# Walking a nanobody across a bacterial PC4 domain

The surface this nanobody covers is mostly beta strand, bordered by loops. It mixes exposed tryptophans and aliphatic side chains with lysines, an arginine and several acidic residues. It belongs to a bacterial protein containing a transcriptional coactivator p15 (PC4) C-terminal domain, and the sequence shown may be only part of that protein.

Target sequence: MPKPMTKQSPPPAPTKAQPIHEIRLGSVKAAIWENRSEHGTRFNVTLVRLYKDEDQWKSSDSFGRDDLLLLAKVADQVHSWICNQFQA

Starting nanobody: QWQLVESGGGLVQAGGSLRLSCTASGFTIEVQPMGWYRQTAGNEREWVAFILDEDTIDYADSVKGRFTISRDNAKNTVYLQMNSLKPEDTAVYYCATLAIGPPGGESSYWYWGQGTPVTVSS

Every structure and outcome here is a computational prediction, with no laboratory measurement behind it. Each mutant is made from the working design, the best so far, and compared with it. Edits are always in the binder, which is numbered sequentially rather than by an antibody scheme. CDR1, CDR2 and CDR3 are its recognition loops.

## Tyrosine in place of Glu30

Tyrosine in place of Glu30 is predicted to be harmless but brings no gain, so glutamate stays. Both versions of this CDR1 residue make a backbone hydrogen bond with target Arg24, which may explain why the side chain matters little.

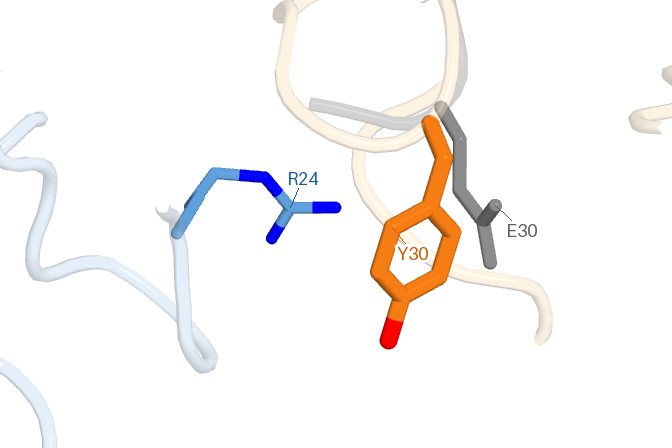
Tyrosine (orange) in place of Glu30 (gray), with target Arg24 (blue). Dashes in these pictures mark polar contacts in a single prediction; the text goes by what most predictions agree on, which may be fewer bonds.

## Serine in place of Leu52

With serine in place of Leu52, the mutant ranks lower. The CDR2 leucine rests against target Arg24 and Trp57, whereas the mutant cannot be placed reliably on the target. Small, polar serine probably cannot cover the tryptophan ring and the arginine's hydrocarbon stem as leucine does.

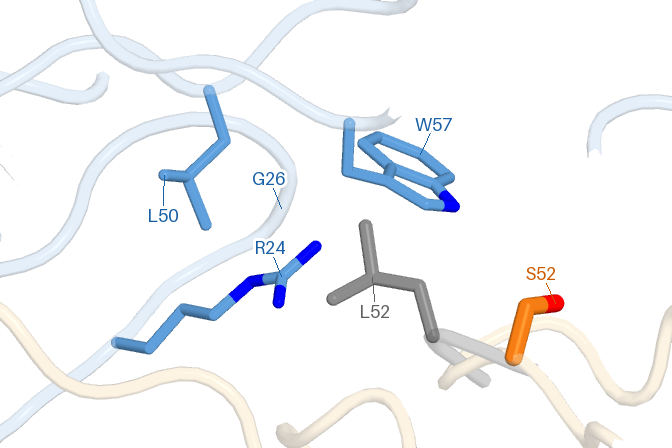
Serine in place of Leu52, with target Arg24, Leu50 and Trp57.

## Isoleucine in place of Val31

Isoleucine in place of Val31 ranks higher and enters the working design. Valine, in CDR1, lies against target Arg24. Isoleucine keeps that contact, adds a backbone hydrogen bond to it and reaches target Glu22. Its extra carbon plausibly fills spare room while preserving valine's branched shape.

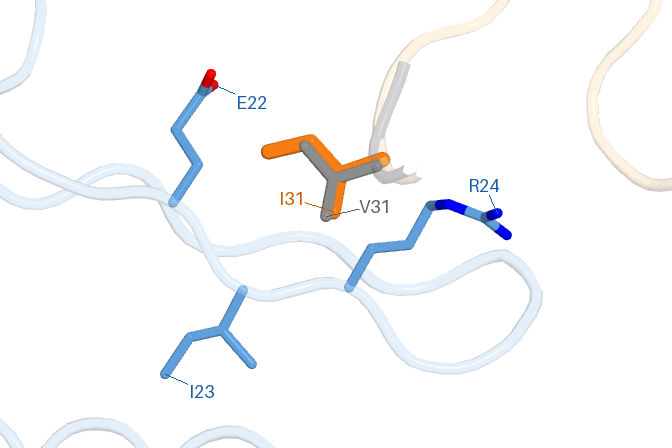
Isoleucine in place of Val31, with target Glu22, Ile23 and Arg24.

## Asparagine in place of Gly101

Asparagine in place of Gly101 is predicted to be harmful. The CDR3 glycine only grazes target Trp33 and Thr46. Asparagine hydrogen-bonds to target Lys16, but the binder shifts, and its Pro33 and Leu52 lose contact with target Trp57. The new bond seems a poor trade for that packing.

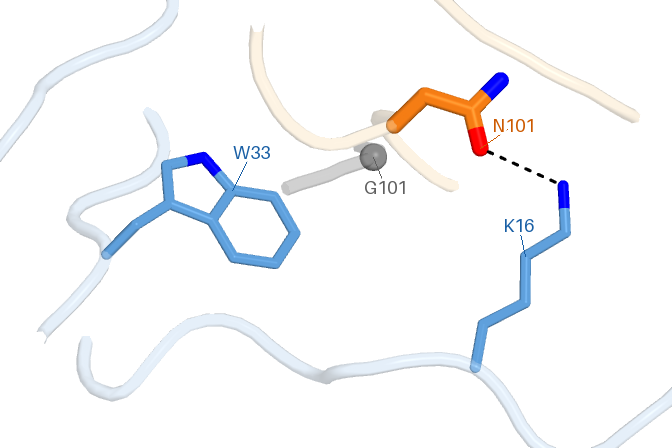
Asparagine in place of Gly101, with target Lys16 and Trp33 and the old binder overlaid on the new pose.

## Leucine in place of Pro33

Leucine in place of Pro33 is predicted to be helpful and is carried forward. Proline touches target Leu50 and Trp57, while leucine keeps only Trp57, and binder Phe50 loses target Gln56. These contacts do not explain the gain. Releasing CDR1 from proline's rigid backbone is one possibility.

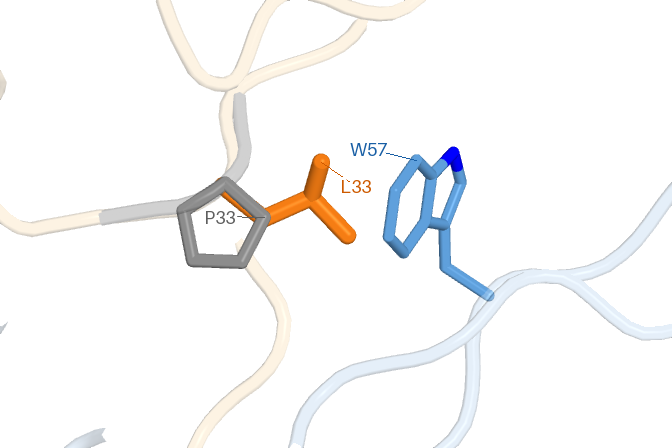
Leucine in place of Pro33, with target Trp57 and the old binder overlaid on the new pose.

## Glutamine in place of Glu106

Glutamine in place of Glu106 leaves the ranking about level and is not kept. The CDR3 glutamate forms a salt bridge with target Lys16, whereas neutral glutamine finds no lasting partner. The bridge apparently contributes little, as often happens when water competes for both charges.

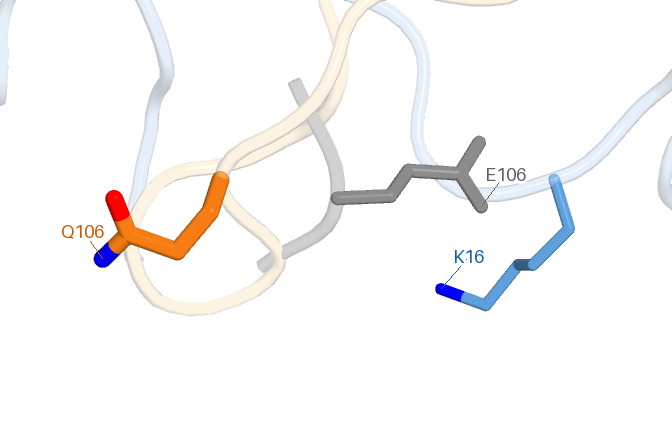
Glutamine in place of Glu106, with target Lys16.

## Glutamate in place of Ile31

Putting glutamate in place of Ile31 lowers the ranking. Glutamate retains the contact with target Glu22 and the backbone hydrogen bond with target Arg24. It also touches target Ile23 and adds a bond to the Arg24 backbone. A negative charge beside Glu22 probably costs more than these additions return.

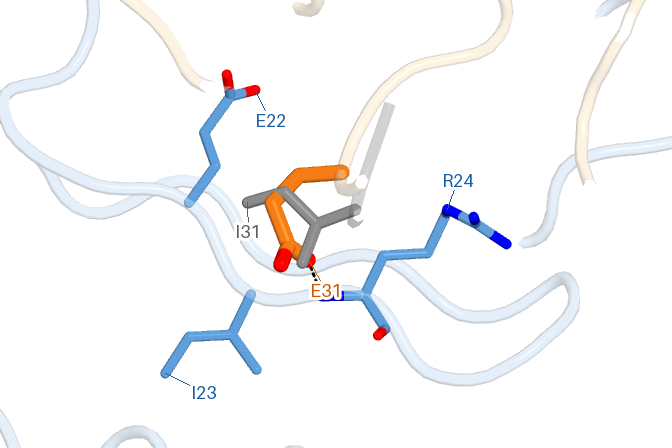
Glutamate in place of Ile31, with target Glu22, Ile23 and Arg24.

## Tryptophan in place of Leu98

The mutant with tryptophan in place of Leu98 ranks far lower. This CDR3 leucine sits against target Lys58, and with tryptophan no dependable binding arrangement emerges. The likeliest reading is that the rigid double ring does not fit the space leucine occupies.

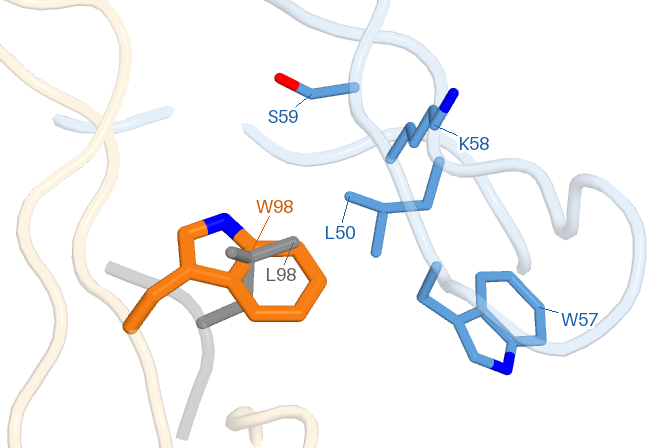
Tryptophan in place of Leu98, with target Leu50, Trp57, Lys58 and Ser59.

## Tyrosine in place of Gly101

Tyrosine in place of Gly101 ranks lower. Where glycine brushes target Trp33 and Thr46, tyrosine leans on target Lys16. Binder Glu106 loses its salt bridge to that lysine, and binder Trp110 leaves target Trp57. Since the bridge appears dispensable, disturbed CDR3 packing is the better suspect.

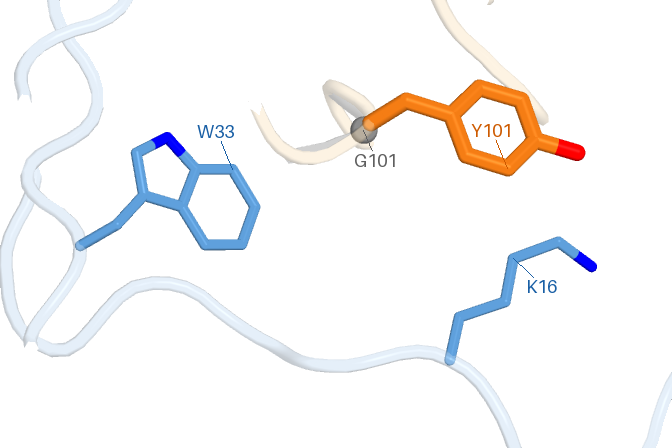
Tyrosine in place of Gly101, with target Lys16 and Trp33.

## Arginine in place of Asp58

Arginine in place of Asp58 is predicted to be very harmful. The CDR2 aspartate makes a salt bridge with target Lys52, and the mutant has no trustworthy placement. A longer, positive side chain would be expected to repel that lysine, so this edit probably does more damage than simply removing a bridge.

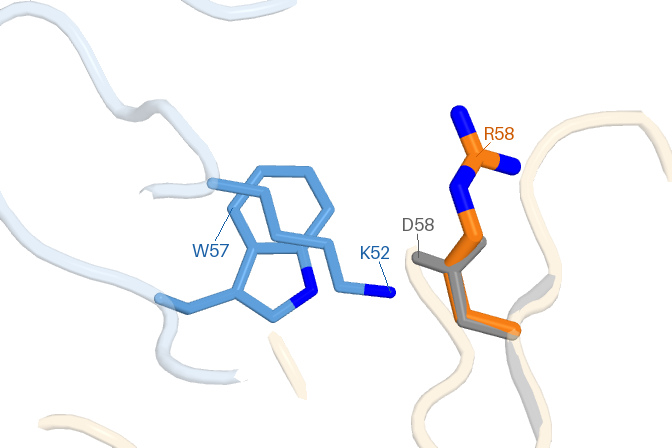
Arginine in place of Asp58, overlaid on the earlier design's pose, with target Lys52 and Trp57.

## Alanine in place of Gly101

Alanine in place of Gly101 ranks about the same, so glycine stays. Like glycine, alanine only skims target Trp33, while neighboring binder Pro102 picks up target Ala17. The position seems to have room for a methyl group, though not for asparagine or tyrosine.

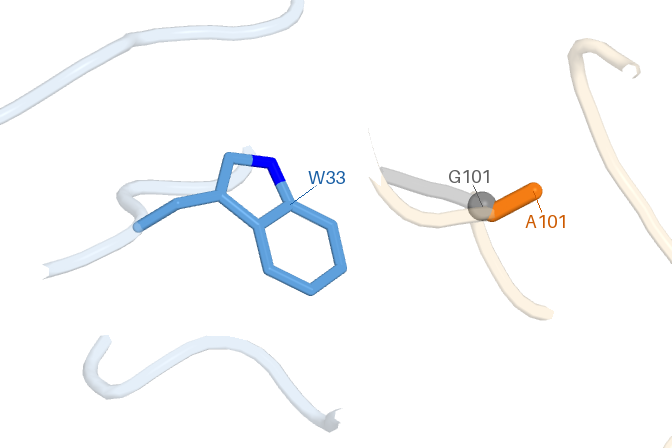
Alanine in place of Gly101, with target Trp33.

## Arginine in place of Ser108

The ranking falls with arginine in place of Ser108. Either residue makes only glancing contact with target Ser59, but with arginine the binder shifts and its Trp110 loses target Trp57. The long side chain may unsettle CDR3 without finding a partner for its charge.

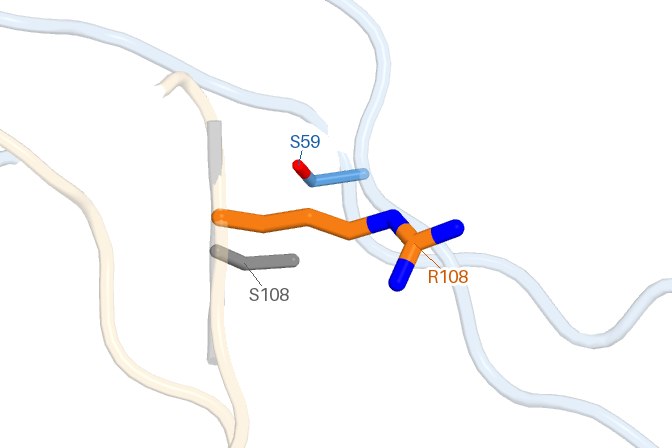
Arginine in place of Ser108, with target Ser59.

## Isoleucine in place of Thr56

Isoleucine in place of Thr56 is predicted to be harmless, with no advantage, and is not adopted. Both branched side chains lie against target Trp57, suggesting that either serves at this CDR2 position. A new contact between binder Tyr111 and target Ala13 brings no evident benefit.

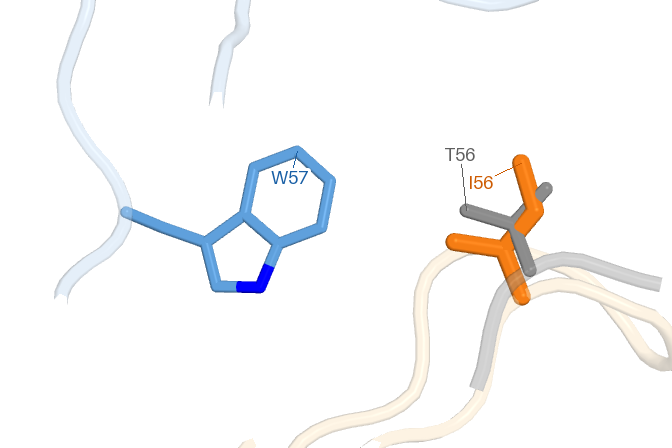
Isoleucine in place of Thr56, with target Trp57.

## Tyrosine in place of Ile100

With tyrosine in place of Ile100, the design ranks far lower. The CDR3 isoleucine nestles among target Lys29, Thr46 and Val48, whereas the mutant yields no convincing complex. This patch probably suits a compact aliphatic group better than a long, flat ring with a polar tip.

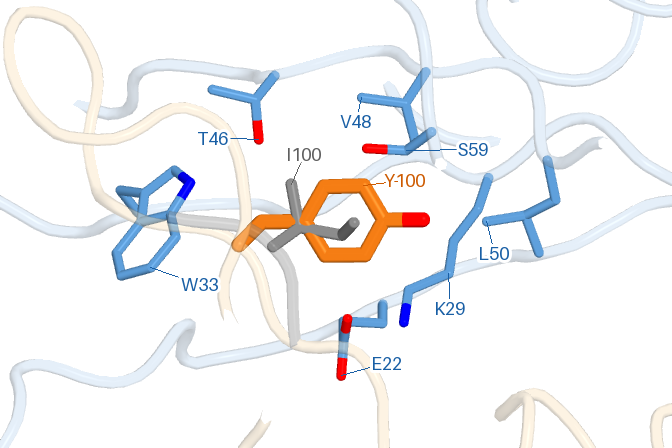
Tyrosine in place of Ile100, with target residues including Lys29, Thr46 and Val48.

## Serine in place of Leu98

Serine in place of Leu98 is predicted to be severely harmful. Leucine's contact with target Lys58 gives way to a complex too uncertain to interpret. Because both serine and tryptophan fare badly, the site appears to need a nonpolar side chain of intermediate size.

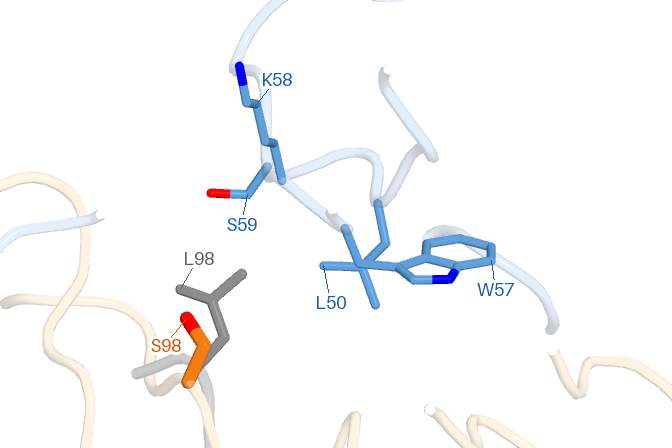
Serine in place of Leu98, with target Leu50, Trp57, Lys58 and Ser59.

## Histidine in place of Gln32

Histidine in place of Gln32 ranks higher and joins the working design. It preserves the CDR1 glutamine's hydrogen bonds to target Glu22 and Lys29 and also presses against Glu22, while binder Ile31 gains packing with target Arg24. The ring plausibly offers similar polar chemistry on a broader, stiffer frame.

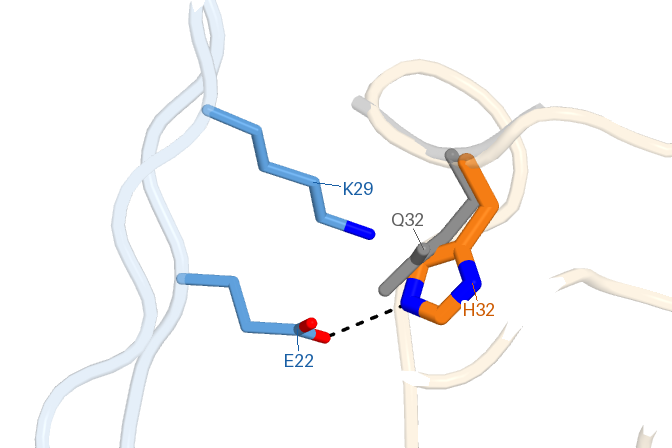
Histidine in place of Gln32, with target Glu22 and Lys29.

## Arginine in place of Ser107

Arginine in place of Ser107 is predicted to be helpful and is kept. Serine hardly reaches target Ser59. Arginine stretches from CDR3 across target Val48, Ser59, Ser60 and Asp61, forming a salt bridge with the aspartate. Unlike arginine at binder position 108, it seems to find a use for both its length and its charge.

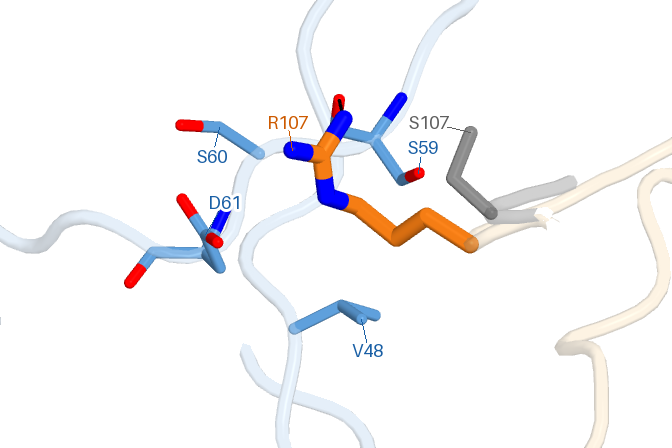
Arginine in place of Ser107, with target Val48, Ser59, Ser60 and Asp61.

## Tyrosine in place of Gly101, alongside His32 and Arg107

In this updated working design, tyrosine in place of Gly101 ranks far lower. Like glycine, it scarcely meets target Trp33 and Thr46, but binder Arg107 loses its packing against target Val48 and Ser59. The bulky ring may distort the loop that positions the arginine, which could explain the heavier penalty this time.

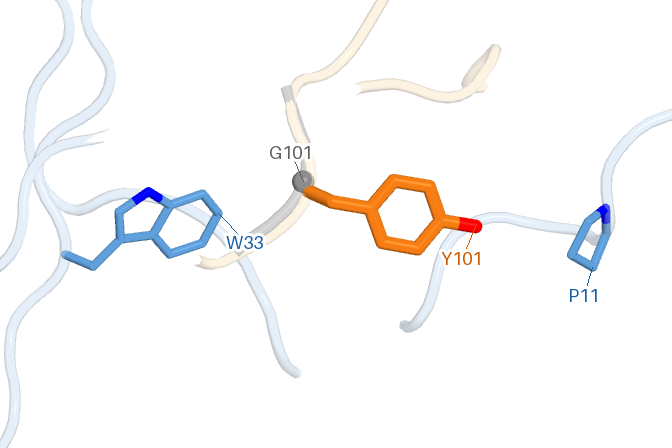
Tyrosine in place of Gly101, with target Pro11 and Trp33.

## The resulting design

The best design overall carries isoleucine in place of Val31, histidine in place of Gln32, leucine in place of Pro33 and arginine in place of Ser107. It ranks far higher than the start, and its interface is predicted with moderate confidence.

Final nanobody: QWQLVESGGGLVQAGGSLRLSCTASGFTIEIHLMGWYRQTAGNEREWVAFILDEDTIDYADSVKGRFTISRDNAKNTVYLQMNSLKPEDTAVYYCATLAIGPPGGERSYWYWGQGTPVTVSS

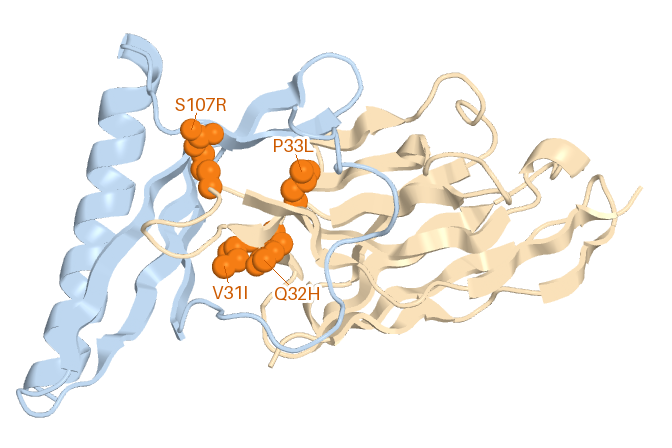
The final complex, with the target pale blue, the binder pale orange and side chains that differ from the start as orange spheres.

## What this target wants from a binder

The predictions favor medium-sized aliphatic side chains against the target's strands: binder Leu52 on target Arg24 and Trp57, binder Leu98 on target Lys58, and binder Ile100 among target Lys29, Thr46 and Val48. In CDR1 they prefer isoleucine at 31 and leucine at 33.

They also favor polar groups with well-placed partners: binder His32 with target Glu22 and Lys29, binder Asp58 with target Lys52, and binder Arg107 with target Asp61. Binder positions 30, 56 and 106 each tolerate the one alternative tried.

In the binder, the predictions argue against serine at 52 or 98, large aromatic rings at 98 or 100, glutamate at 31, and arginine at 58 or 108. Position 101 is best left as glycine or alanine, since the larger residues tried there rank lower and cost contacts elsewhere, even when they gain one of their own.